The target is a cold-shock protein from Nocardia.

Target sequence: MPTVHRITKRGRKNVKFGTVKWFNHEKGFGFITPDSGPDLFVRQADVHGHDALHRDQHVTFDAIDSPKGPAAQNVRSL

Starting nanobody, numbered sequentially along the chain: DVQLVESGGGLVQAGGSLRLSCAASGFTLGDYVTYWGRQAPGKGREWVSGITPGGGKKAYASSVKGRFTISRDNAKNTLYLQMNNLKPEDTALYYCAKLDDDPTTFNYWGQGTQVTVSS

Co-folded model of the target and the binder:
Amino acid sequence: MPTVHRITKRGRKNVKFGTVKWFNHEKGFGFITPDSGPDLFVRQADVHGHDALHRDQHVTFDAIDSPKGPAAQNVRSL
Amino acid sequence: DVQLVESGGGLVQAGGSLRLSCAASGFTLGDYVTYWGRQAPGKGREWVSGITPGGGKKAYASSVKGRFTISRDNAKNTLYLQMNNLKPEDTALYYCAKLDDDPTTFNYWGQGTQVTVSS
């Protein structure tokens, strides 16, 4: 039987810091400049929290490889 | 219960230094993104600096980069902010915070410690 795994001791495993490069609110996507590495694509659907992303907004995110290149998930504004 | 208690604020002349401390209880600092923010009178909160779980990555707002250093002592479960070359613009109530995993809940913040930089 599978054991229910509680997430009680962790933050996000590979959390990174970055800054919003630009975000197009009408189209619902933009880019994040991370501390190191290439810019990452971000969609509105992958942004958590209640605030819209803005240029120069500080964020945390998980970096992934997507079919369209580097992308950000679980984006939280700081 | 989660609790964050800031200390080390005070009055300091421009160009001076302060070290802020944030003692955490009810959770292990190293398991979460934790950060310092500040709020000047009549302004919204401004993110200052953050540190990742495990301490591998640190980040700074451009206004403080090169002057402020975030660090963590896991044995003491305490977050630090070393502030050098302080400017009057750094005057604010400084908070430490824990980023919550659940996007529908609020981050935990301490009561803050006042930093006042005189010219």
């Amino acid at each position: 039987m599978p054991t229910v795994h509680r997430i009680t001791k962790r933050g996000r495993k590979n959390v990174k810091f970055g800054t919003v490069k630009w975000f197009n609110h009408e189209k619902g996507f933009g880019f994040i400049t991370p501390d190191s590495g290439p810019d990452l694509f971000v969609r509105q659907a992958d942004v958590h929290g209640h605030d819209a992303l803005h240029r120069d907004q500080h964020v945390t995110f998980d970096a992934i490889d997507s079919p369209k290149g580097p992308a950000a998930q679980n984006v939280r504004s700081l | 219960d989660v609790q964050l208690v800031e200390s080390g604020g005070g009055l300091v002349q421009a160009g001076g230094s302060l070290r802020l401390s944030c003692a955490a209880s009810g959770f292990t600092l190293g398991d979460y993104v934790t950060y310092w923010g500040r709020q000047a009178p009549g302004k919204g909160r401004e993110w200052v600096s953050g540190i990742t779980p495990g301490g591998g990555k640190k980040a700074y707002a451009s206004s403080v980069k090169g002057r402020f250093t975030i660090s963590r002592d896991n044995a003491k479960n305490t977050l630090y902010l070393q502030m050098n070359n302080l400017k009057p613009e750094d005057t604010a109530l400084y908070y430490c915070a824990k980023l919550d995993d659940d996007p529908t809940t609020f981050n935990y913040w301490g009561q803050g410690t006042q930093v006042t930089v005189s010219s």

None of these binders has been made or tested, and all structures and binding effects are predictions.

## Round 1: Asp100Trp and Asp101Ser

The binder's CDR3 receives Asp100Trp and Asp101Ser, and the modelled interface deteriorates sharply. In the parent, the best design so far, the Asp100 backbone hydrogen-bonds to target Arg76, while Asp101 only grazes target Arg10, Gly11, Arg12 and Arg76. The variant has no reliable pose. Added bulk or the loss of two negative charges near arginines may be responsible.

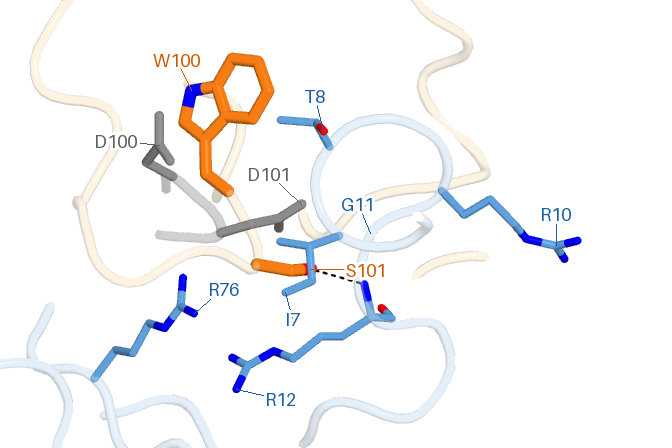
Asp100Trp and Asp101Ser, with old side chains gray, new ones orange, and target residues including Arg10, Arg12 and Arg76 blue. Throughout, dashed lines are the polar contacts of just the one model drawn; the description keeps to bonds found in a majority of the models.

## Round 2: Ala59Leu and Pro103Asn

With Ala59Leu in CDR2 and Pro103Asn in CDR3, predicted affinity decreases. The parent rests Ala59 against target Phe17 and Pro103 against target His48. Either contact could be disturbed, but the variant cannot be placed with confidence, and the two effects cannot be separated.

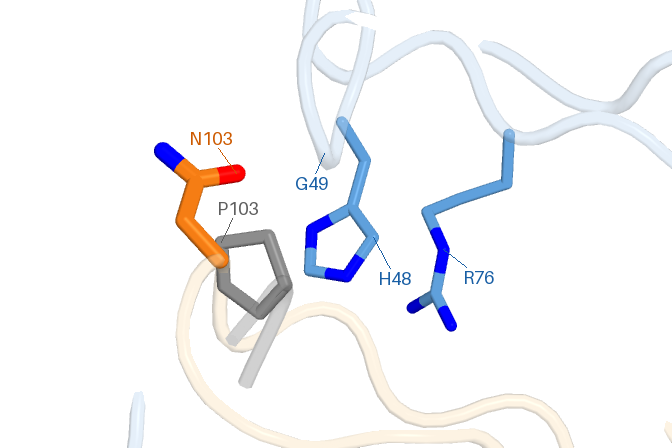
Pro103Asn with target His48, Gly49 and Arg76.

## Round 3: Ile51Leu

The single CDR2 mutation Ile51Leu leaves predicted affinity essentially unchanged. Both isomers make only glancing contact with target Phe17, so moving the side-chain branch appears to matter little. The parent keeps isoleucine.

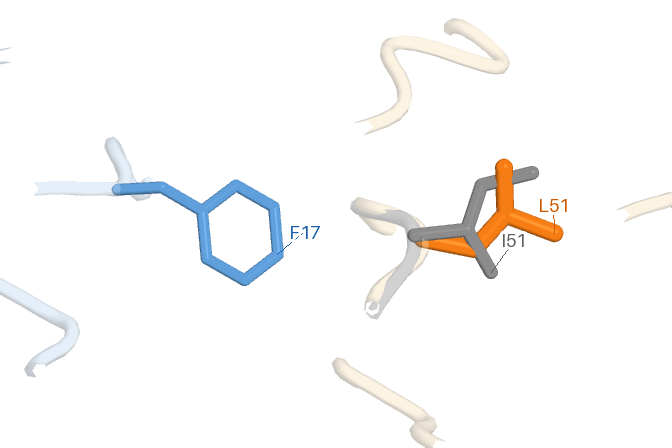
Ile51Leu beside target Phe17.

## Round 4: Thr52Ile and Leu99Trp

Combining Thr52Ile in CDR2 with Leu99Trp in CDR3 gives a design far inferior by the score. In the parent, Thr52 lies against target Phe17, and Leu99 against target Thr60 and Arg76. No dependable pose emerges for the variant. The indole may be too large for its site, although isoleucine could also contribute.

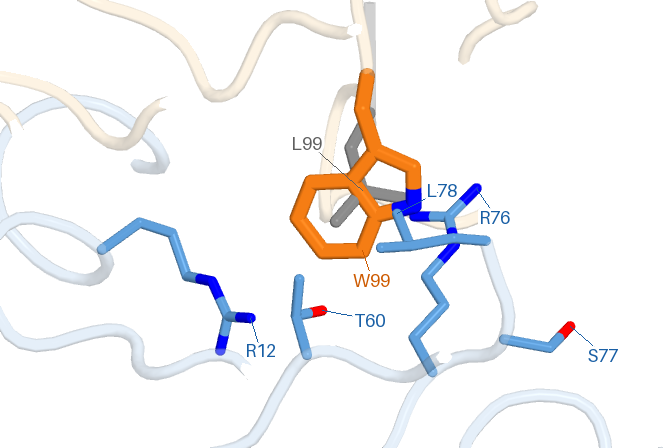
Leu99Trp with target Arg12, Thr60, Arg76 and Leu78.

## Round 5: Gly50Leu and Ile51Leu

Gly50Leu and Ile51Leu enter CDR2 together, and predicted affinity decreases greatly. Both original residues just brush target Phe17, and the variant's binding mode is uncertain. Because Ile51Leu alone is neutral, Gly50Leu is the likely cause. Glycine can matter without making much contact, since it leaves room for its neighbours.

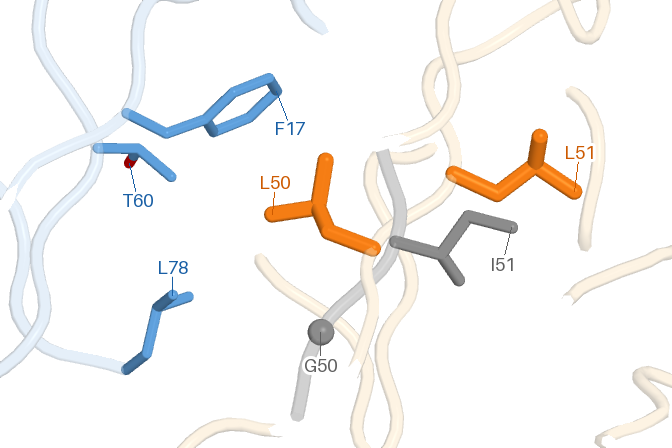
Gly50Leu and Ile51Leu with target Phe17, Thr60 and Leu78.

## Round 6: Tyr35Met and Asp100Gln

A design carrying Tyr35Met in CDR1 and Asp100Gln in CDR3 is about level with the parent by the score. Methionine takes over tyrosine's contact with target Leu78, suggesting that an aromatic ring is dispensable there. Binder Gln100 loses the backbone hydrogen bond to target Arg76 and scarcely meets that residue. Neither mutation is kept.

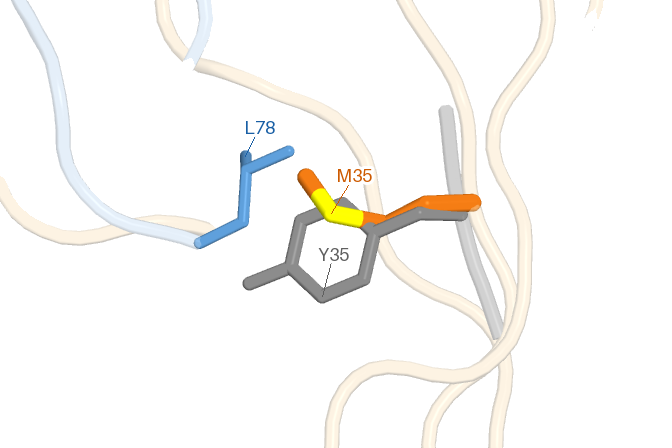
Tyr35Met beside target Leu78.

## Round 7: Ala59Trp

On introducing Ala59Trp alone, the modelled interface deteriorates severely. Alanine's methyl group sits against target Phe17, whereas the tryptophan variant finds no convincing placement. Together with the decline when leucine occupies this position in round 2, this suggests a space suited to a small side chain.

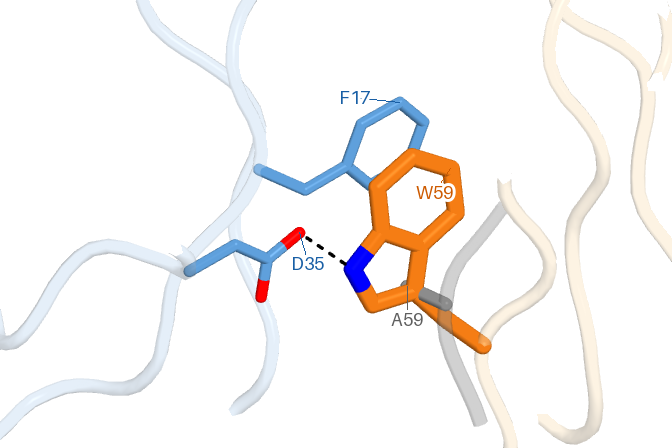
Ala59Trp with target Phe17 and Asp35.

## Round 8: Leu99Glu and Asp100Ser

CDR3 receives Leu99Glu and Asp100Ser, and the modelled interface improves. Where leucine simply packs against target Thr60 and Arg76, glutamate forms salt bridges with target Arg12 and Arg76, hydrogen-bonds to Thr60 and still lies along Arg76. Binder Ser100 preserves the backbone hydrogen bond to that arginine and adds another hydrogen bond to it. Binder Val33 also gains contact with target Thr60.

Polar partners appear to suit this basic patch, although the credit belongs to the pair. This design becomes the parent.

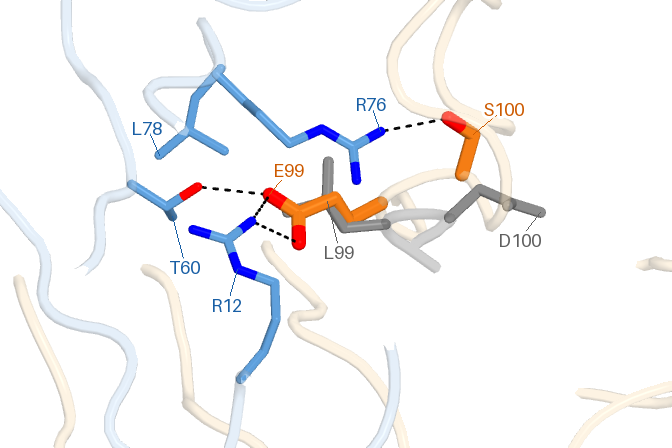
Leu99Glu and Asp100Ser with target Arg12, Thr60, Arg76 and Leu78.

## Round 9: Gly30Arg and Phe106Pro

With Gly30Arg in CDR1 and Phe106Pro in CDR3, predicted affinity increases. Neither position touches the target consistently before or after, so the contacts do not explain the gain. Replacing glycine and introducing proline both restrict the backbone, which might influence loop shape. Both mutations are carried forward.

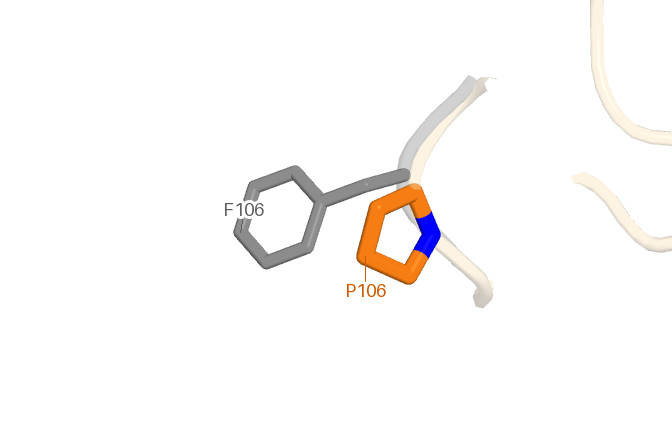
Phe106Pro, with no target residue near enough to be drawn.

## Round 10: Tyr32Asp and Thr52Tyr

Pairing Tyr32Asp in CDR1 with Thr52Tyr in CDR2 yields a design far inferior by the score. Position 32 has no persistent target contact in either form. Tyr52 retains threonine's packing against target Val15 and Phe17, reaches target Lys16, and hydrogen-bonds to target Asp35 and the Phe17 backbone.

Elsewhere, however, binder Val33 parts from target Thr60, and binder Pro103 from target Arg76. The larger ring may gain local contacts by displacing the rest of the binder, though an indirect effect of Asp32 is also possible.

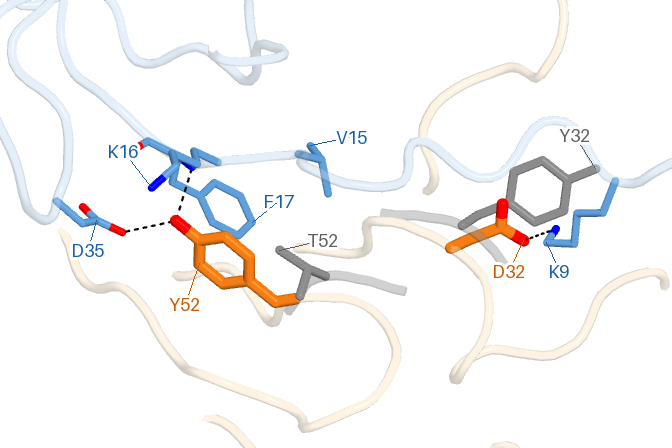
Tyr32Asp and Thr52Tyr with target Lys9, Val15, Lys16, Phe17 and Asp35.

## Round 11: Asp101Asn and Pro103Thr

The CDR3 mutations Asp101Asn and Pro103Thr make no appreciable difference to predicted affinity. Position 101 trades a marginal contact with target Arg76 for one with target Arg6. Thr103 keeps proline's contact with target His48 but gives up the one with Arg76, which therefore seems expendable. The parent stays.

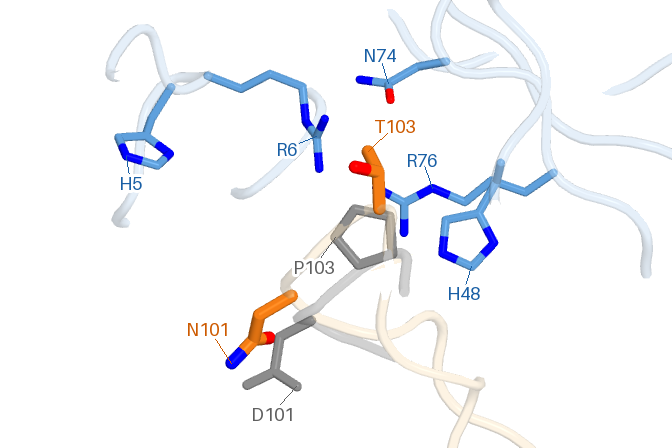
Asp101Asn and Pro103Thr with target Arg6, His48 and Arg76.

## Round 12: Glu99Asp and Pro103Thr

When Glu99Asp accompanies Pro103Thr, predicted affinity decreases steeply. Binder Thr103 again retains only target His48, a change tolerated in round 11, so suspicion falls on position 99. Aspartate preserves the salt bridges to target Arg12 and Arg76 but loses the hydrogen bond to target Thr60 and the packing along Arg76. One methylene shorter than glutamate, it apparently supplies the charge without the necessary reach.

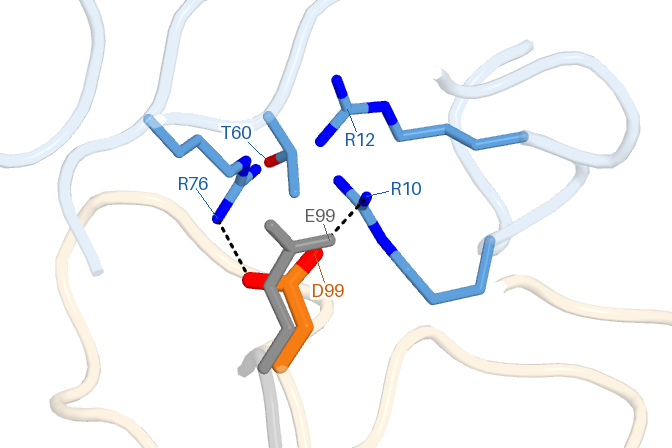
Glu99Asp with target Arg10, Arg12, Thr60 and Arg76.

## Round 13: Arg30Ile and Glu99Gln

With Arg30Ile and Glu99Gln, the design roughly equals the parent by the score. Position 30 still has no lasting target contact. Glutamine forfeits the salt bridges but keeps the hydrogen bond to target Thr60 and the packing against target Arg76, the reverse of aspartate's pattern. Although both rounds involve a second mutation, they suggest that length and hydrogen bonding matter more here than charge. The parent retains Arg30 and Glu99.

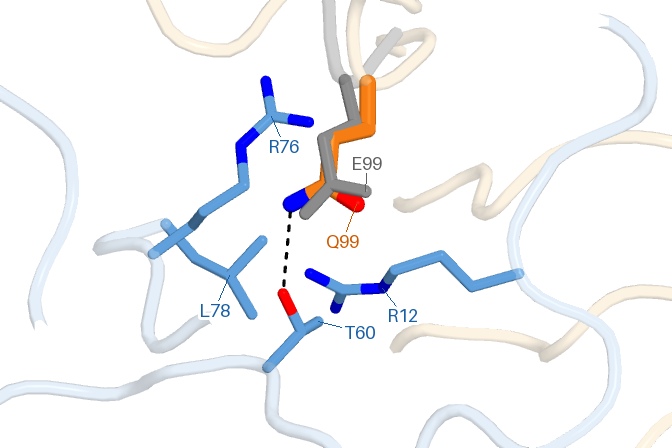
Glu99Gln with target Arg12, Thr60, Arg76 and Leu78.

## Round 14: Asp31Asn and Gly50Ser

Asp31Asn in CDR1 is combined with Gly50Ser in CDR2, and the modelled interface deteriorates greatly. Unlike the parent's disengaged Asp31, Asn31 meets target Lys9 and Arg10 and forms a backbone-to-backbone hydrogen bond with target Gly11. Binder Ser50 now presses against target Phe17, while the binder's framework Trp47 loses contact with that ring. Even a small side chain at position 50 may thus displace a more valuable aromatic contact.

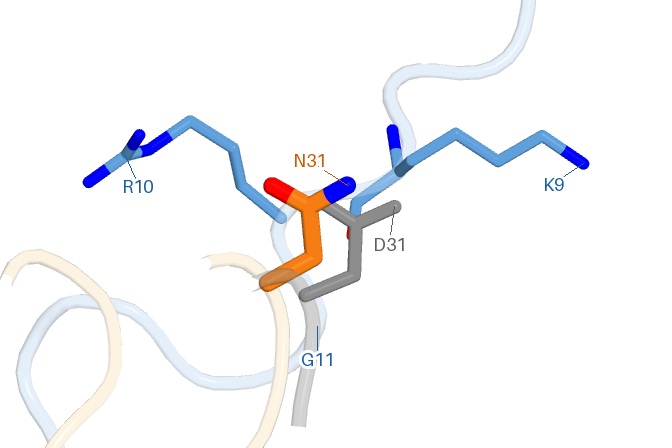
Asp31Asn with target Lys9, Arg10 and Gly11.

## Round 15: Gly55Glu

Gly55Glu alone, in CDR2, gives a design superior by the score. Neither residue makes a stable contact with the target, so no direct interaction accounts for the result. Longer-range attraction to basic target residues and altered loop geometry are both conceivable. The mutation joins the parent.

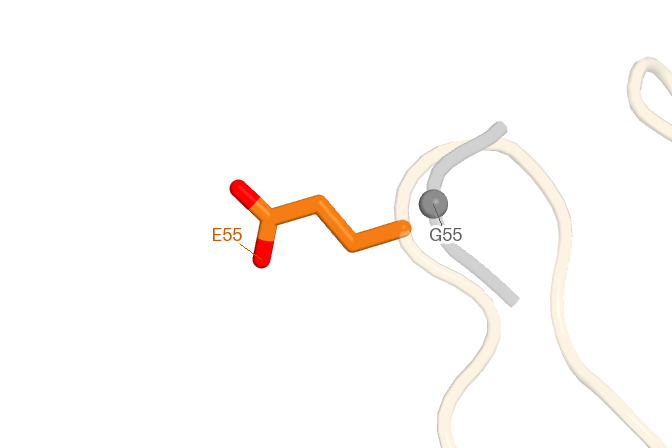
Gly55Glu, with no target residue close enough to show.

## Round 16: Tyr35Ile and Pro103His

After Tyr35Ile and Pro103His, predicted affinity decreases sharply. Binder Ile35 still touches target Leu78, and binder His103 keeps target His48 while losing target Arg76. Threonine loses the same contact without evident cost in round 11, so the contacts leave this decline unexplained.

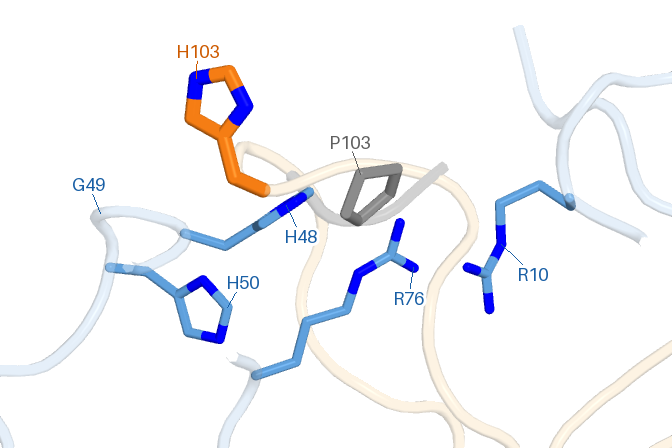
Pro103His with target His48, Gly49, His50 and Arg76.

## Round 17: Gly50Ile and Asp101Gly

The design bearing Gly50Ile and Asp101Gly is far inferior by the score. Position 101 goes from no regular contact to skimming target Lys9. Binder Ile50 packs against target Phe17 and Leu78, but binder Trp47 and Val33 both lose Phe17, and Val33 also loses target Thr60. As with serine, and perhaps leucine, a side chain at position 50 appears to wedge the surfaces apart.

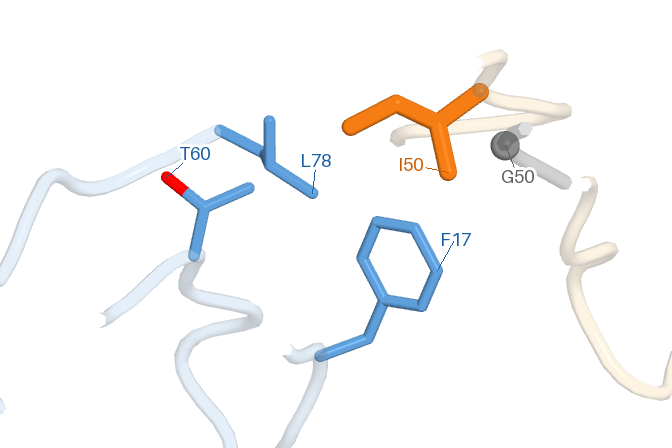
Gly50Ile with target Phe17, Thr60 and Leu78.

## The resulting design

The best design overall is that of round 15, carrying Gly30Arg, Gly55Glu, Leu99Glu, Asp100Ser and Phe106Pro. It is far superior to the starting nanobody by the score, and its interface is predicted with moderate confidence.

Final sequence: DVQLVESGGGLVQAGGSLRLSCAASGFTLRDYVTYWGRQAPGKGREWVSGITPGEGKKAYASSVKGRFTISRDNAKNTLYLQMNNLKPEDTALYYCAKESDDPTTPNYWGQGTQVTVSS

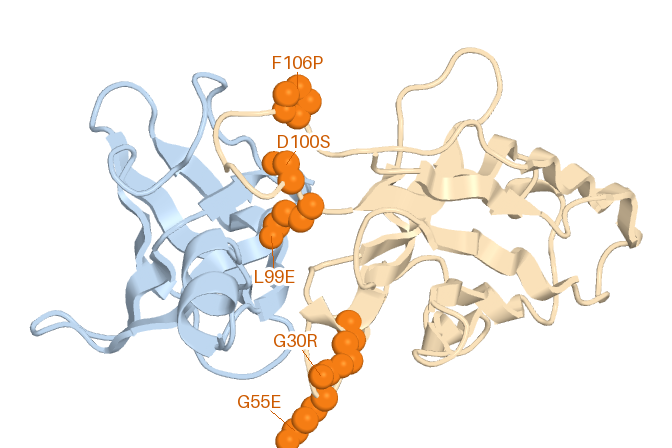
The whole final complex, with the target pale blue, the binder pale orange and the mutated side chains as orange spheres.

The predictions favor a binder that fits closely around target Phe17, using Val33, Trp47, Thr52 and Ala59. Binder Trp47 and Tyr35 also cover target Leu78, where methionine at position 35 appears acceptable. This surface seems to need glycine at position 50 and a small residue at 59.

At target Arg12, Thr60 and Arg76, they favor a polar side chain of glutamate's length at binder position 99, with glutamine an apparent alternative, accompanied by a small hydrogen-bonding serine at 100. Binder Pro103 covers target His48, and threonine seems tolerated in its place. Glu55 and the pair Arg30 and Pro106 raise the binder's predicted affinity without steady contacts.

The predictions argue against filling position 50, enlarging 59 or shortening Glu99, and less certainly against large aromatic residues at 52, 99 and 100. New contacts are a poor exchange when they come at the expense of the existing fit against target Phe17 and Thr60.